The target is prefoldin subunit beta from Archaea.

Target sequence: MDLNLTPYLQEKLKQAQTIQQQLESVISQRYQFDLKVKEISKTLEELGKLEEGSGVFKSVGSILIPVKDVNLLKKELEEEKETLEVRIRTLEKQQKMLEDKYKEIQEEFSKAYGKGQSG

Starting antibody Fv, numbered sequentially along each chain: VH: EVQLVESGGGLVKPGGSLRLSCAASGFTFSDASMNWVRQAPGKGLEWVGRIQNKANNYPTDYAAPVKGRFTISRDDSKNTLYLQMNSLKSEDTAVYYCTTPLSGGSSGYLLFYWGQGTLVTVSS VL: QSVLTQPPSVSGAPGQRVTISCTGSSSDSRLFEMIYWYQQLPGTAPKLIIYGSSNRLSGVPDRFSASKSGPSASLAITGLQAEDEADYYCQSNDFLSIYTAVFGTGTKVTVL

The predicted pose of the binder on its target:
Amino acid sequence: MDLNLTPYLQEKLKQAQTIQQQLESVISQRYQFDLKVKEISKTLEELGKLEEGSGVFKSVGSILIPVKDVNLLKKELEEEKETLEVRIRTLEKQQKMLEDKYKEIQEEFSKAYGKGQSG
Amino acid sequence: EVQLVESGGGLVKPGGSLRLSCAASGFTFSDASMNWVRQAPGKGLEWVGRIQNKANNYPTDYAAPVKGRFTISRDDSKNTLYLQMNSLKSEDTAVYYCTTPLSGGSSGYLLFYWGQGTLVTVSS
Amino acid sequence: QSVLTQPPSVSGAPGQRVTISCTGSSSDSRLFEMIYWYQQLPGTAPKLIIYGSSNRLSGVPDRFSASKSGPSASLAITGLQAEDEADYYCQSNDFLSIYTAVFGTGTKVTVL
């Protein structure tokens, strides 16, 4: 798409594209962490149903290692879930900052585009 | 975990009305733009409309085929998105999806999260 | 017209490569265009697989790749597998036209 943009407007469009890419990356990371939280929650639910003496294994790289202490595993999973939830909240804050920047650039572009193009 | 669950679909005669709901959880609902997207049986995806977040005072936008007949609203205290459909036509028959980019305002084009949809059938 | 055109169907044998085009032909794709790709398995809601024209969402196999050149975008699936049989939609946005999301016409991928 080719519009006759001033150097100022071209720079603003480039800035908006950069911020949009950053927003998409942040939101994608939130999605990734949400999936991990869902997986951990399901694992904790299934561990809560487990009969004593059932075999439980965890993956370490490409191998499976038996879990001797299921209660310790539950505690570790709960801590991991809590850590991920903190990271999600941090990403939410980053997202809000980026959304504010995007809106600001969009408003600047619209003002200049209307004046420069309607002239 | 983010979840979107639509409800309120069903059979309705042409000219009738129907209200859809979308229950949301797992994110700060008041920060997010919310969208409705529909899919007629055997057809592609069609954007229906959007309501922006609380910070922008809830602007709404609609696709031309539904403008004036459909109203999108939200209740942030109940984490619920609504679609009021009036003057229904046979071409409104579709599965209606609630979707969100998790972003607010004018930057919300990515539809990361989708509900499973609710079917609306408009038939005499 | 505000339409992204995709072929109605493509097919390939397991292990082969298929490519789905997405072409915009109107001024709706002005100024700033990013292309998103969605997979819709039979009987399910669409799922975002590609954002920012070429970035795979977490959990999407690396046999999916996408690119964009001017008004044309492409999704490629290499090493085609039976579970890839689905409908695929592109979607675009426009920096100035923030109120309209435009979906492609959709492509059915069939695994032979």
């Amino acid at each position: 798409m080719d519009l006759n943009l001033t150097p100022y407007l071209q720079e603003k469009l480039k800035q908006a594209q950069t911020i949009q890419q950053q927003l998409e990356s942040v939101i994608s990371q939130r999605y990734q962490f949400d999936l991990k939280v869902k997986e951990i929650s399901k694992t904790l639910e299934e561990l809560g149903k487990l009969e004593e003496g059932s075999g439980v294994f965890k993956s370490v790289g490409s191998i499976l290692i038996p879990v001797k202490d299921v209660n310790l595993l539950k505690k570790e999973l709960e801590e991991e879930k809590e850590t991920l939830e903190v990271r999600i909240r941090t990403l939410e804050k980053q997202q809000k900052m980026l959304e504010d920047k995007y809106k600001e650039i969009q408003e600047e572009f619209s003002k200049a585009y209307g004046k420069g193009q309607s002239g | 975990e983010v979840q979107l669950v639509e409800s309120g679909g069903g059979l309705v005669k042409p000219g009738g009305s129907l209200r859809l709901s979308c229950a949301a959880s797992g994110f700060t609902f008041s920060d997010a733009s919310m969208n409705w997207v529909r899919q007629a049986p055997g057809k592609g995806l069609e954007w229906v409309g959007r309501i922006q977040n609380k910070a922008n005072n809830y602007p709404t936008d609609y696709a031309a085929p539904v403008k004036g007949r459909f109203t999108i609203s939200r209740d942030d205290s109940k984490n619920t998105l609504y679609l009021q459909m009036n003057s229904l036509k046979s071409e409104d028959t579709a599965v209606y999806y609630c979707t969100t980019p998790l972003s607010g305002g004018s930057s919300g084009y990515l539809l990361f999260y989708w509900g499973q949809g609710t079917l609306v059938t408009v038939s005499s | 017209q505000s339409v992204l055109t995709q072929p109605p169907s493509v097919s390939g044998a397991p292990g082969q490569r298929v490519t789905i085009s997405c072409t915009g032909s109107s001024s709706d794709s002005r100024l700033f265009e990013m292309i998103y790709w969605y997979q819709q398995l039979p009987g399910t809601a669409p799922k975002l697989i590609i954002y920012g024209s070429s970035n795979r969402l977490s959990g999407v196999p690396d046999r999916f790749s996408a690119s964009k050149s001017g008004p044309s975008a492409s999704l490629a699936i290499t090493g085609l597998q039976a579970e890839d049989e689905a409908d695929y939609y592109c979607q675009s946005n426009d920096f100035l036209s923030i109120y309209t999301a435009v979906f492609g016409t959709g492509t059915k991928v069939t695994v032979l």

All structures here are computed rather than measured, so every effect on binding is a prediction.

## Trial 1: heavy 102

Problem: What does heavy Leu102Val, in CDR-H3, do to the starting design?

Solution: It is predicted to be tolerated, with no gain. The shorter valine still rests against target Arg30 and adds a backbone hydrogen bond to it, while light Leu96 loses touch with target Tyr113. The starting design stays.

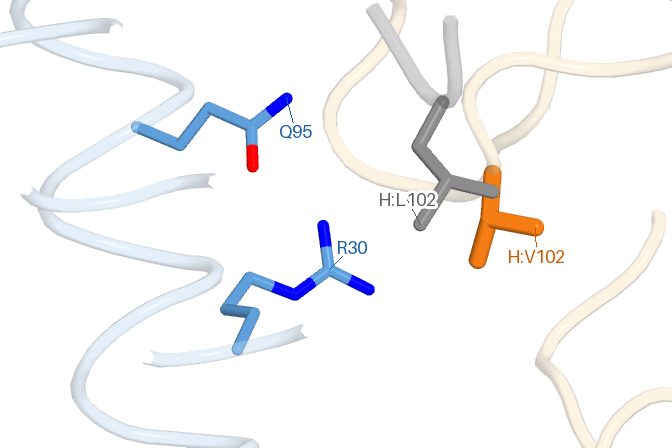
Heavy Leu102Val beside target Arg30 and Gln95, with the old side chain gray, the new one orange and target residues blue. Throughout, dashed lines are the polar contacts of just the one model drawn; the text follows the consensus of the predictions, so the two can differ.

## Trial 2: heavy 102 again

Problem: How does heavy Leu102Ile compare?

Solution: It is level with the starting design in silico and is not kept. Isoleucine holds the Arg30 contact and makes backbone hydrogen bonds to target Arg30 and Gln95, while light Leu96 again leaves target Tyr113. The position appears indifferent among these aliphatic side chains.

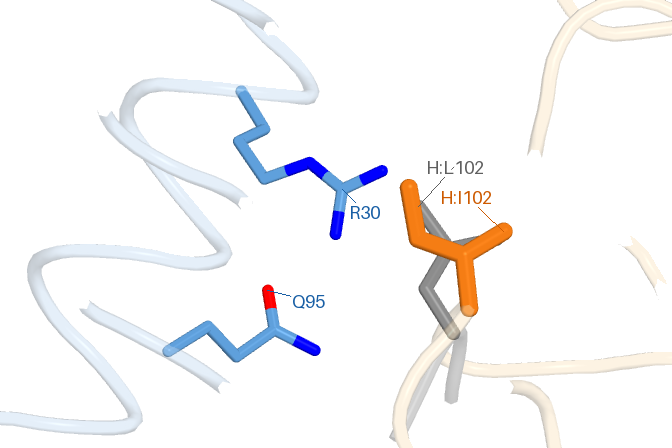
Heavy Leu102Ile with target Arg30 and Gln95.

## Trial 3: light 98

Problem: What follows from placing an aromatic ring in CDR-L3 with light Ile98Tyr?

Solution: Predicted binding is about the same, so the replacement is dropped. Tyrosine lies against target Gln106, which isoleucine only grazed. However, the pose shifts, parting heavy Leu102 from target Arg30 and light Leu96 from target Tyr113, which may cancel any benefit.

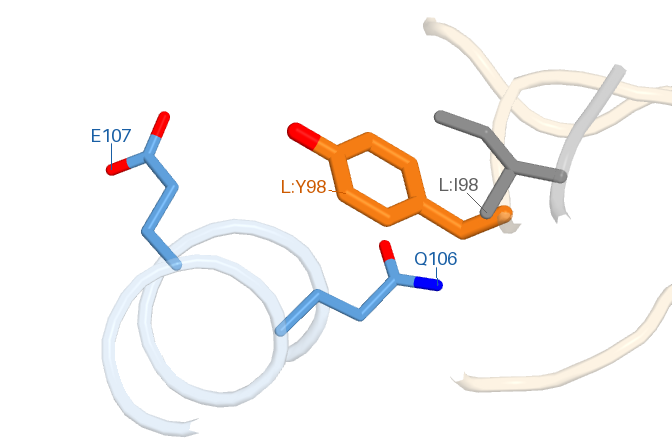
Light Ile98Tyr with target Gln106 and Glu107.

## Trial 4: light 34

Problem: How does light Met34Ser, in CDR-L1, fare?

Solution: It outperforms the starting design in silico and becomes the best design so far. Methionine lay across target Gln20, Gln21 and Glu24, whereas serine hydrogen-bonds to Glu24 in a shifted pose. A small hydroxyl group probably suits this polar stretch of helix better than a long, greasy side chain.

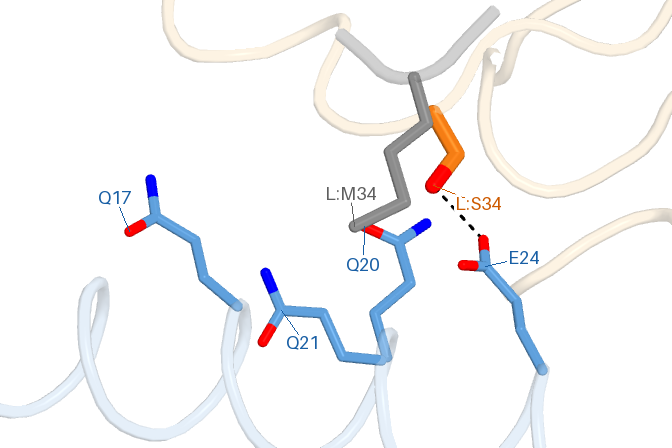
Light Met34Ser with target Gln17, Gln20, Gln21 and Glu24.

## Trial 5: heavy 104

Problem: What is the effect of adding a methyl group to CDR-H3 with heavy Gly104Ala?

Solution: The prediction is neutral, and glycine stays. Glycine only brushed target Glu99, while alanine makes a backbone hydrogen bond to it. The pose moves and heavy Leu102 gains a backbone bond to target Arg30, yet these additions bring no evident advantage.

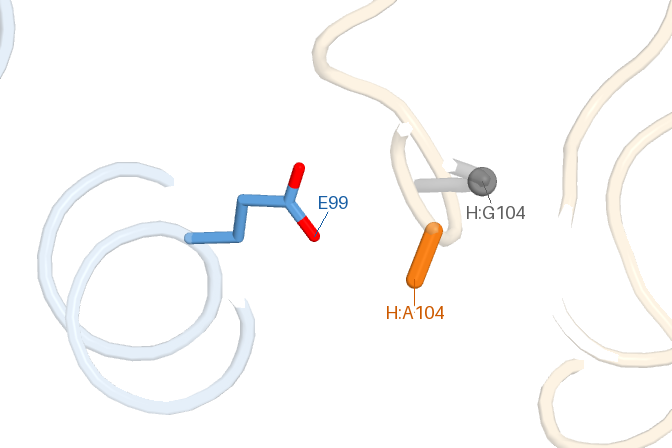
Heavy Gly104Ala with target Glu99.

## Trial 6: light 58

Problem: Does light Ser58Gln, in CDR-L2, change anything?

Solution: It ties with the best design so far and is set aside. Serine skimmed target Tyr31, Gln32 and Leu35, and the longer glutamine settles against Leu35. Meanwhile heavy Leu102 loses target Arg30, so one contact seems to be traded for another.

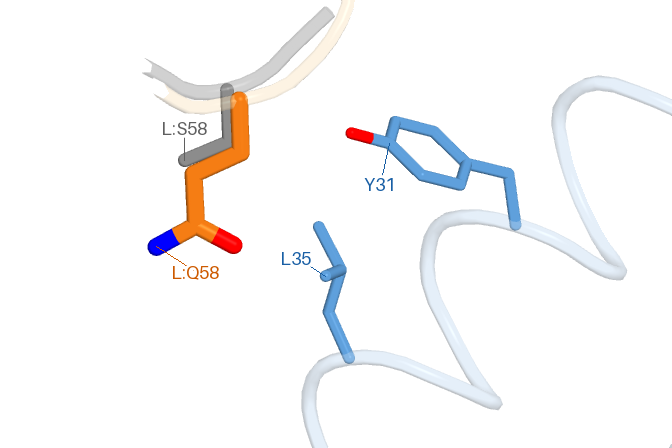
Light Ser58Gln with target Tyr31 and Leu35, the old binder laid onto the new pose.

## Trial 7: heavy 103, light 51 and 52

Problem: What happens with heavy Ser103Leu/light Tyr51Ala/light Gly52Asp, in CDR-H3, the framework and CDR-L2 respectively?

Solution: The set is predicted to be severely damaging and is rejected. The variant cannot be placed reliably on the target, so only the old contacts offer clues. Light Tyr51 lay against target Glu24 and Ser28 and hydrogen-bonded to Ser28, a role alanine is unlikely to fill.

Light Gly52 sat near Glu24, which could repel an aspartate. Heavy Ser103 lightly touched target Arg30 and Gln95, where leucine might crowd. None can be blamed individually.

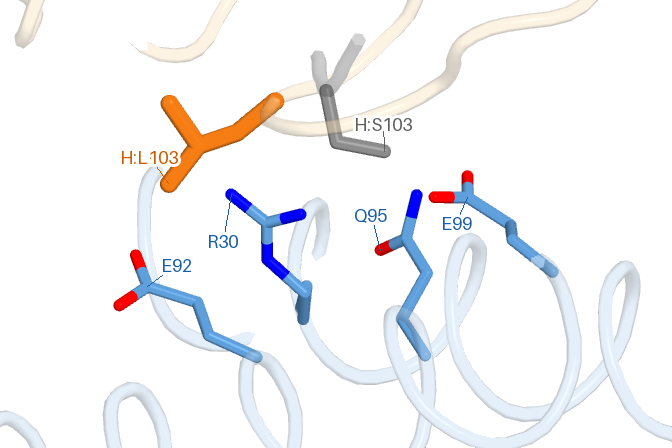
Heavy Ser103Leu with target Arg30, Glu92, Gln95 and Glu99, the variant laid onto the earlier design's pose.

## Trial 8: heavy 113

Problem: How does CDR-H3 respond to heavy Tyr113Asn?

Solution: The replacement is predicted to be tolerated but offers nothing, and is not kept. Tyrosine only grazed target Asp34, and asparagine only grazes target Lys38. This position probably contributes little in the current pose.

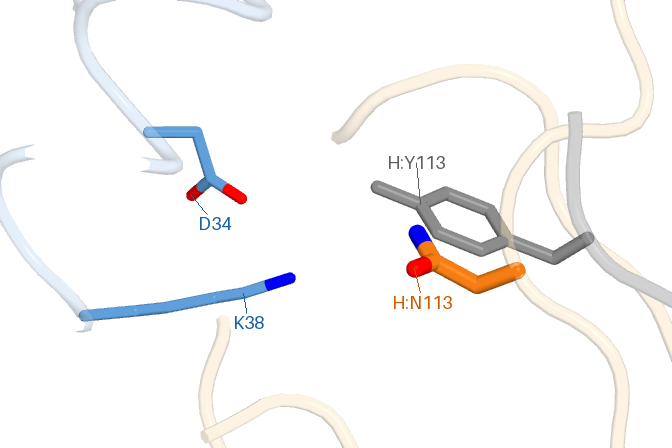
Heavy Tyr113Asn with target Asp34 and Lys38.

## Trial 9: heavy 104 and 112, light 33

Problem: What comes of heavy Gly104Pro/heavy Phe112Gly/light Glu33Val, which alters CDR-H3 and CDR-L1 together?

Solution: This is a large predicted gain, and all three replacements enter the best design so far. Heavy 104 moves from a faint contact with target Glu99 to backbone hydrogen bonds with target Arg30 and Gln95. Heavy 112 gives up the phenylalanine's contacts with target Ile27 and Tyr31. Heavy Ser103 now lies against Ile27 and Arg30 and bonds to the Ile27 backbone, while heavy Leu102 leaves Arg30.

Light Val33 nestles against target Gln17 and Gln20, whereas glutamate merely brushed Gln20. Proline may stiffen the loop, losing the ring may let it reseat, and valine may fit without burying a charge. The credit belongs to the set.

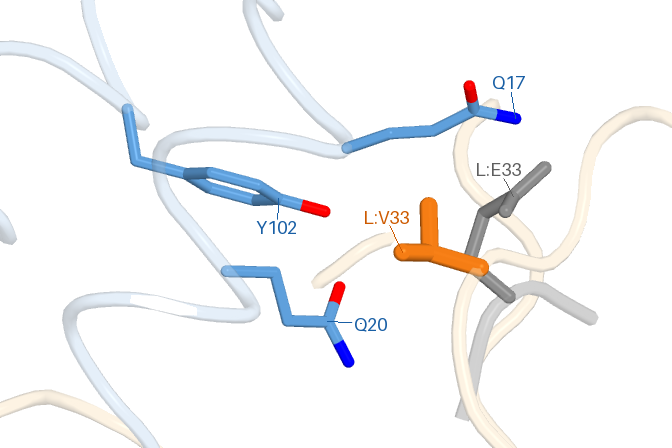
Light Glu33Val with target Gln17, Gln20 and Tyr102.

## Trial 10: light 31

Problem: What does light Leu31Tyr do in CDR-L1?

Solution: Predicted binding hardly changes, and leucine stays. Leucine touched target Phe109, while tyrosine finds no lasting partner. That hydrophobic contact appears dispensable, perhaps because light Phe95 also covers Phe109.

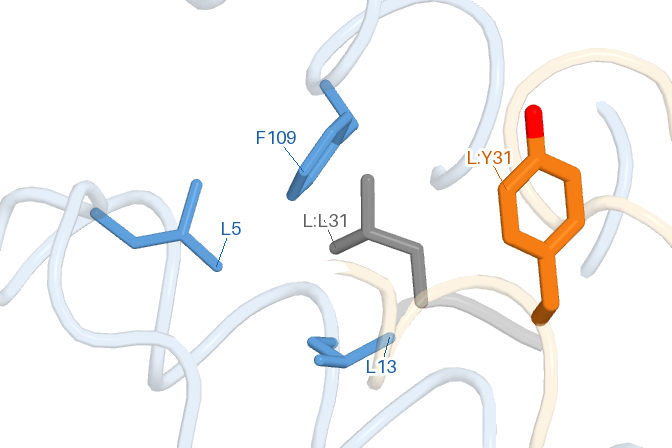
Light Leu31Tyr with target Leu5, Leu13 and Phe109.

## Trial 11: heavy 109

Problem: Where does heavy Tyr109Thr, in CDR-H3, leave the design?

Solution: It comes out even in silico and is not adopted. Tyrosine lay against target Gln20 and Tyr102 and hydrogen-bonded to the latter, while threonine makes no stable contact. Neighbors may compensate: light Ser34 meets Gln20, and heavy Ser103 swaps its bonds to the target's Ile27 and Tyr31 backbone for bonds to Arg30 and Gln95.

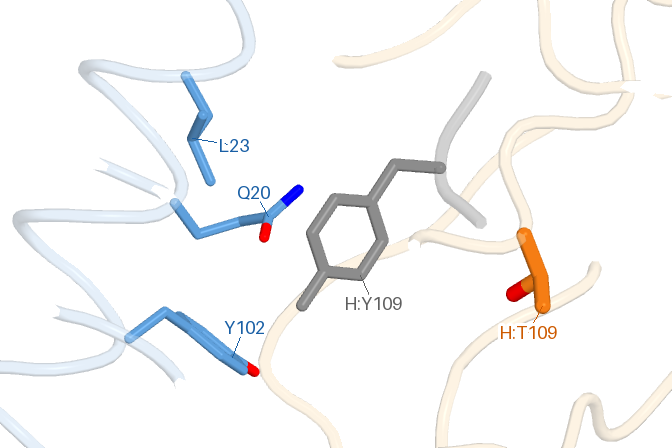
Heavy Tyr109Thr with target Gln20, Leu23 and Tyr102.

## Trial 12: heavy 103 and 110, light 51

Problem: How does heavy Ser103Trp/heavy Leu110Ser/light Tyr51Phe, in CDR-H3 and the light framework, perform?

Solution: It underperforms in silico and is discarded. Tryptophan spreads over target Ile27, Arg30 and Tyr31 and bonds to Asp34, but lacks serine's bonds to the target backbone. Heavy Ser110 lets go of target Glu24 and Ile27. Light Phe51, without a hydroxyl, loses the bond to target Ser28 and moves to Ile27 and Tyr31.

CDR-L2 gains hydrogen bonds, but heavy Pro104 and Ser106 lose their backbone bonds to target Arg30, Gln95 and Glu99. The bulky tryptophan may displace CDR-H3, though no variant tests it alone.

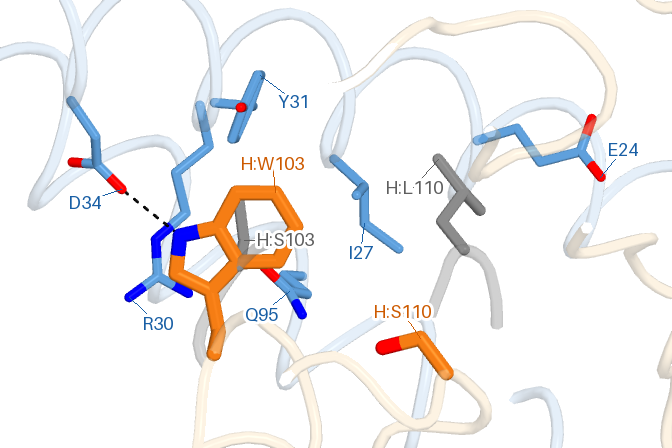
Heavy Ser103Trp/Leu110Ser with target Glu24, Ile27, Arg30, Tyr31, Asp34 and Gln95.

## Trial 13: heavy 105, light 95 and 98

Problem: What results from heavy Gly105Ser/light Phe95Met/light Ile98Thr, spanning both CDR3 loops?

Solution: The variant is predicted to bind worse, so the best design so far stands. Light Met95 retains much of phenylalanine's hydrophobic patch but exchanges target Tyr102 for Ile105. Light Thr98 only skims target Gln106, whereas isoleucine pressed on both Tyr102 and Gln106.

Heavy 105 remains marginal, near target Gln95 and Glu99, but heavy Ser103 and Ser106 lose hydrogen bonds. Light Leu31 and Val33 pick up target Leu5 and Tyr102 respectively, apparently too little to compensate. Either loop could be responsible.

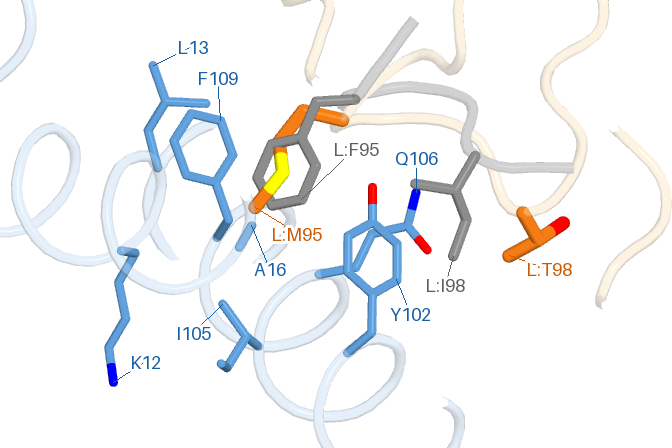
Light Phe95Met/Ile98Thr with target Lys12, Leu13, Ala16, Tyr102, Ile105, Gln106 and Phe109.

## Trial 14: heavy 110

Problem: What is the effect of heavy Leu110Pro in CDR-H3?

Solution: It is predicted to be advantageous and is carried forward. Leucine touched target Glu24 and Ile27, while proline has no persistent target contact. Light Tyr51 reaches Ile27 and bonds to the target's Ser28 backbone, and light Ser34 meets target Gln20, although heavy Ser103 loses its bonds to the target backbone.

Proline may shape the loop so that the light chain sits more snugly. Simply removing leucine may not suffice, since serine here belonged to a losing set.

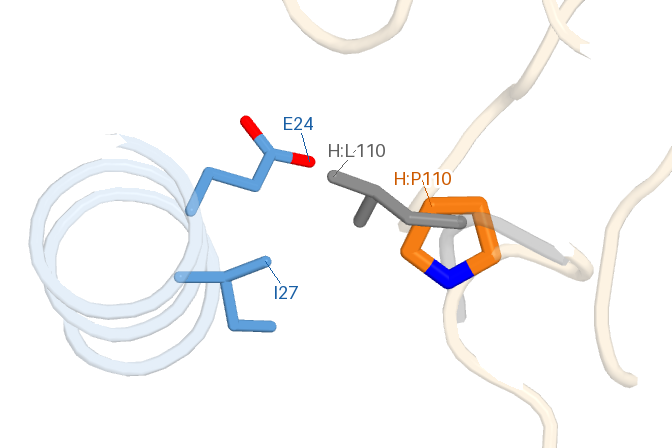
Heavy Leu110Pro with target Glu24 and Ile27.

## The design and its target

The overall best design carries heavy Gly104Pro/Leu110Pro/Phe112Gly and light Glu33Val/Met34Ser. It is predicted to bind far better than the starting design, with moderate confidence in the modeled interface.

Final sequence: VH: EVQLVESGGGLVKPGGSLRLSCAASGFTFSDASMNWVRQAPGKGLEWVGRIQNKANNYPTDYAAPVKGRFTISRDDSKNTLYLQMNSLKSEDTAVYYCTTPLSPGSSGYPLGYWGQGTLVTVSS VL: QSVLTQPPSVSGAPGQRVTISCTGSSSDSRLFVSIYWYQQLPGTAPKLIIYGSSNRLSGVPDRFSASKSGPSASLAITGLQAEDEADYYCQSNDFLSIYTAVFGTGTKVTVL

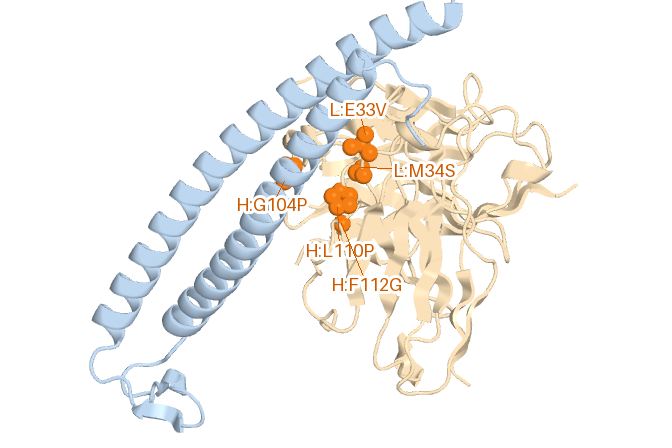
The whole final complex, with the target pale blue, the binder pale orange and side chains that differ from the start as orange spheres.

The predictions favor a binder that covers several helical patches. The aromatic light Phe95 lies over target Leu13, Ala16, Tyr102, Ile105, Gln106 and Phe109, supported by aliphatic light Leu96 and Ile98. Around target Gln17 and Gln20, compact uncharged residues are favored, namely light Val33 and Ser34. Light Tyr51 offers a ring and a hydrogen bond to the target's Glu24 to Ser28 stretch, with heavy Leu102 and light Leu57 against target Tyr31.

In CDR-H3, the predictions favor shape over bulk: a small Ser103, prolines at 104 and 110, and glycine at 112, with the backbone of 104 and 106 bonding to target Arg30, Gln95 and Glu99. They argue against methionine at light 34. More tentatively, since these changes came only in sets, they discourage bulk at heavy 103, an acid at light 52 near target Glu24, replacing light Tyr51, and giving up light Phe95 and Ile98 together. An added contact often leaves predicted binding unchanged, so judge each replacement by how the whole interface responds.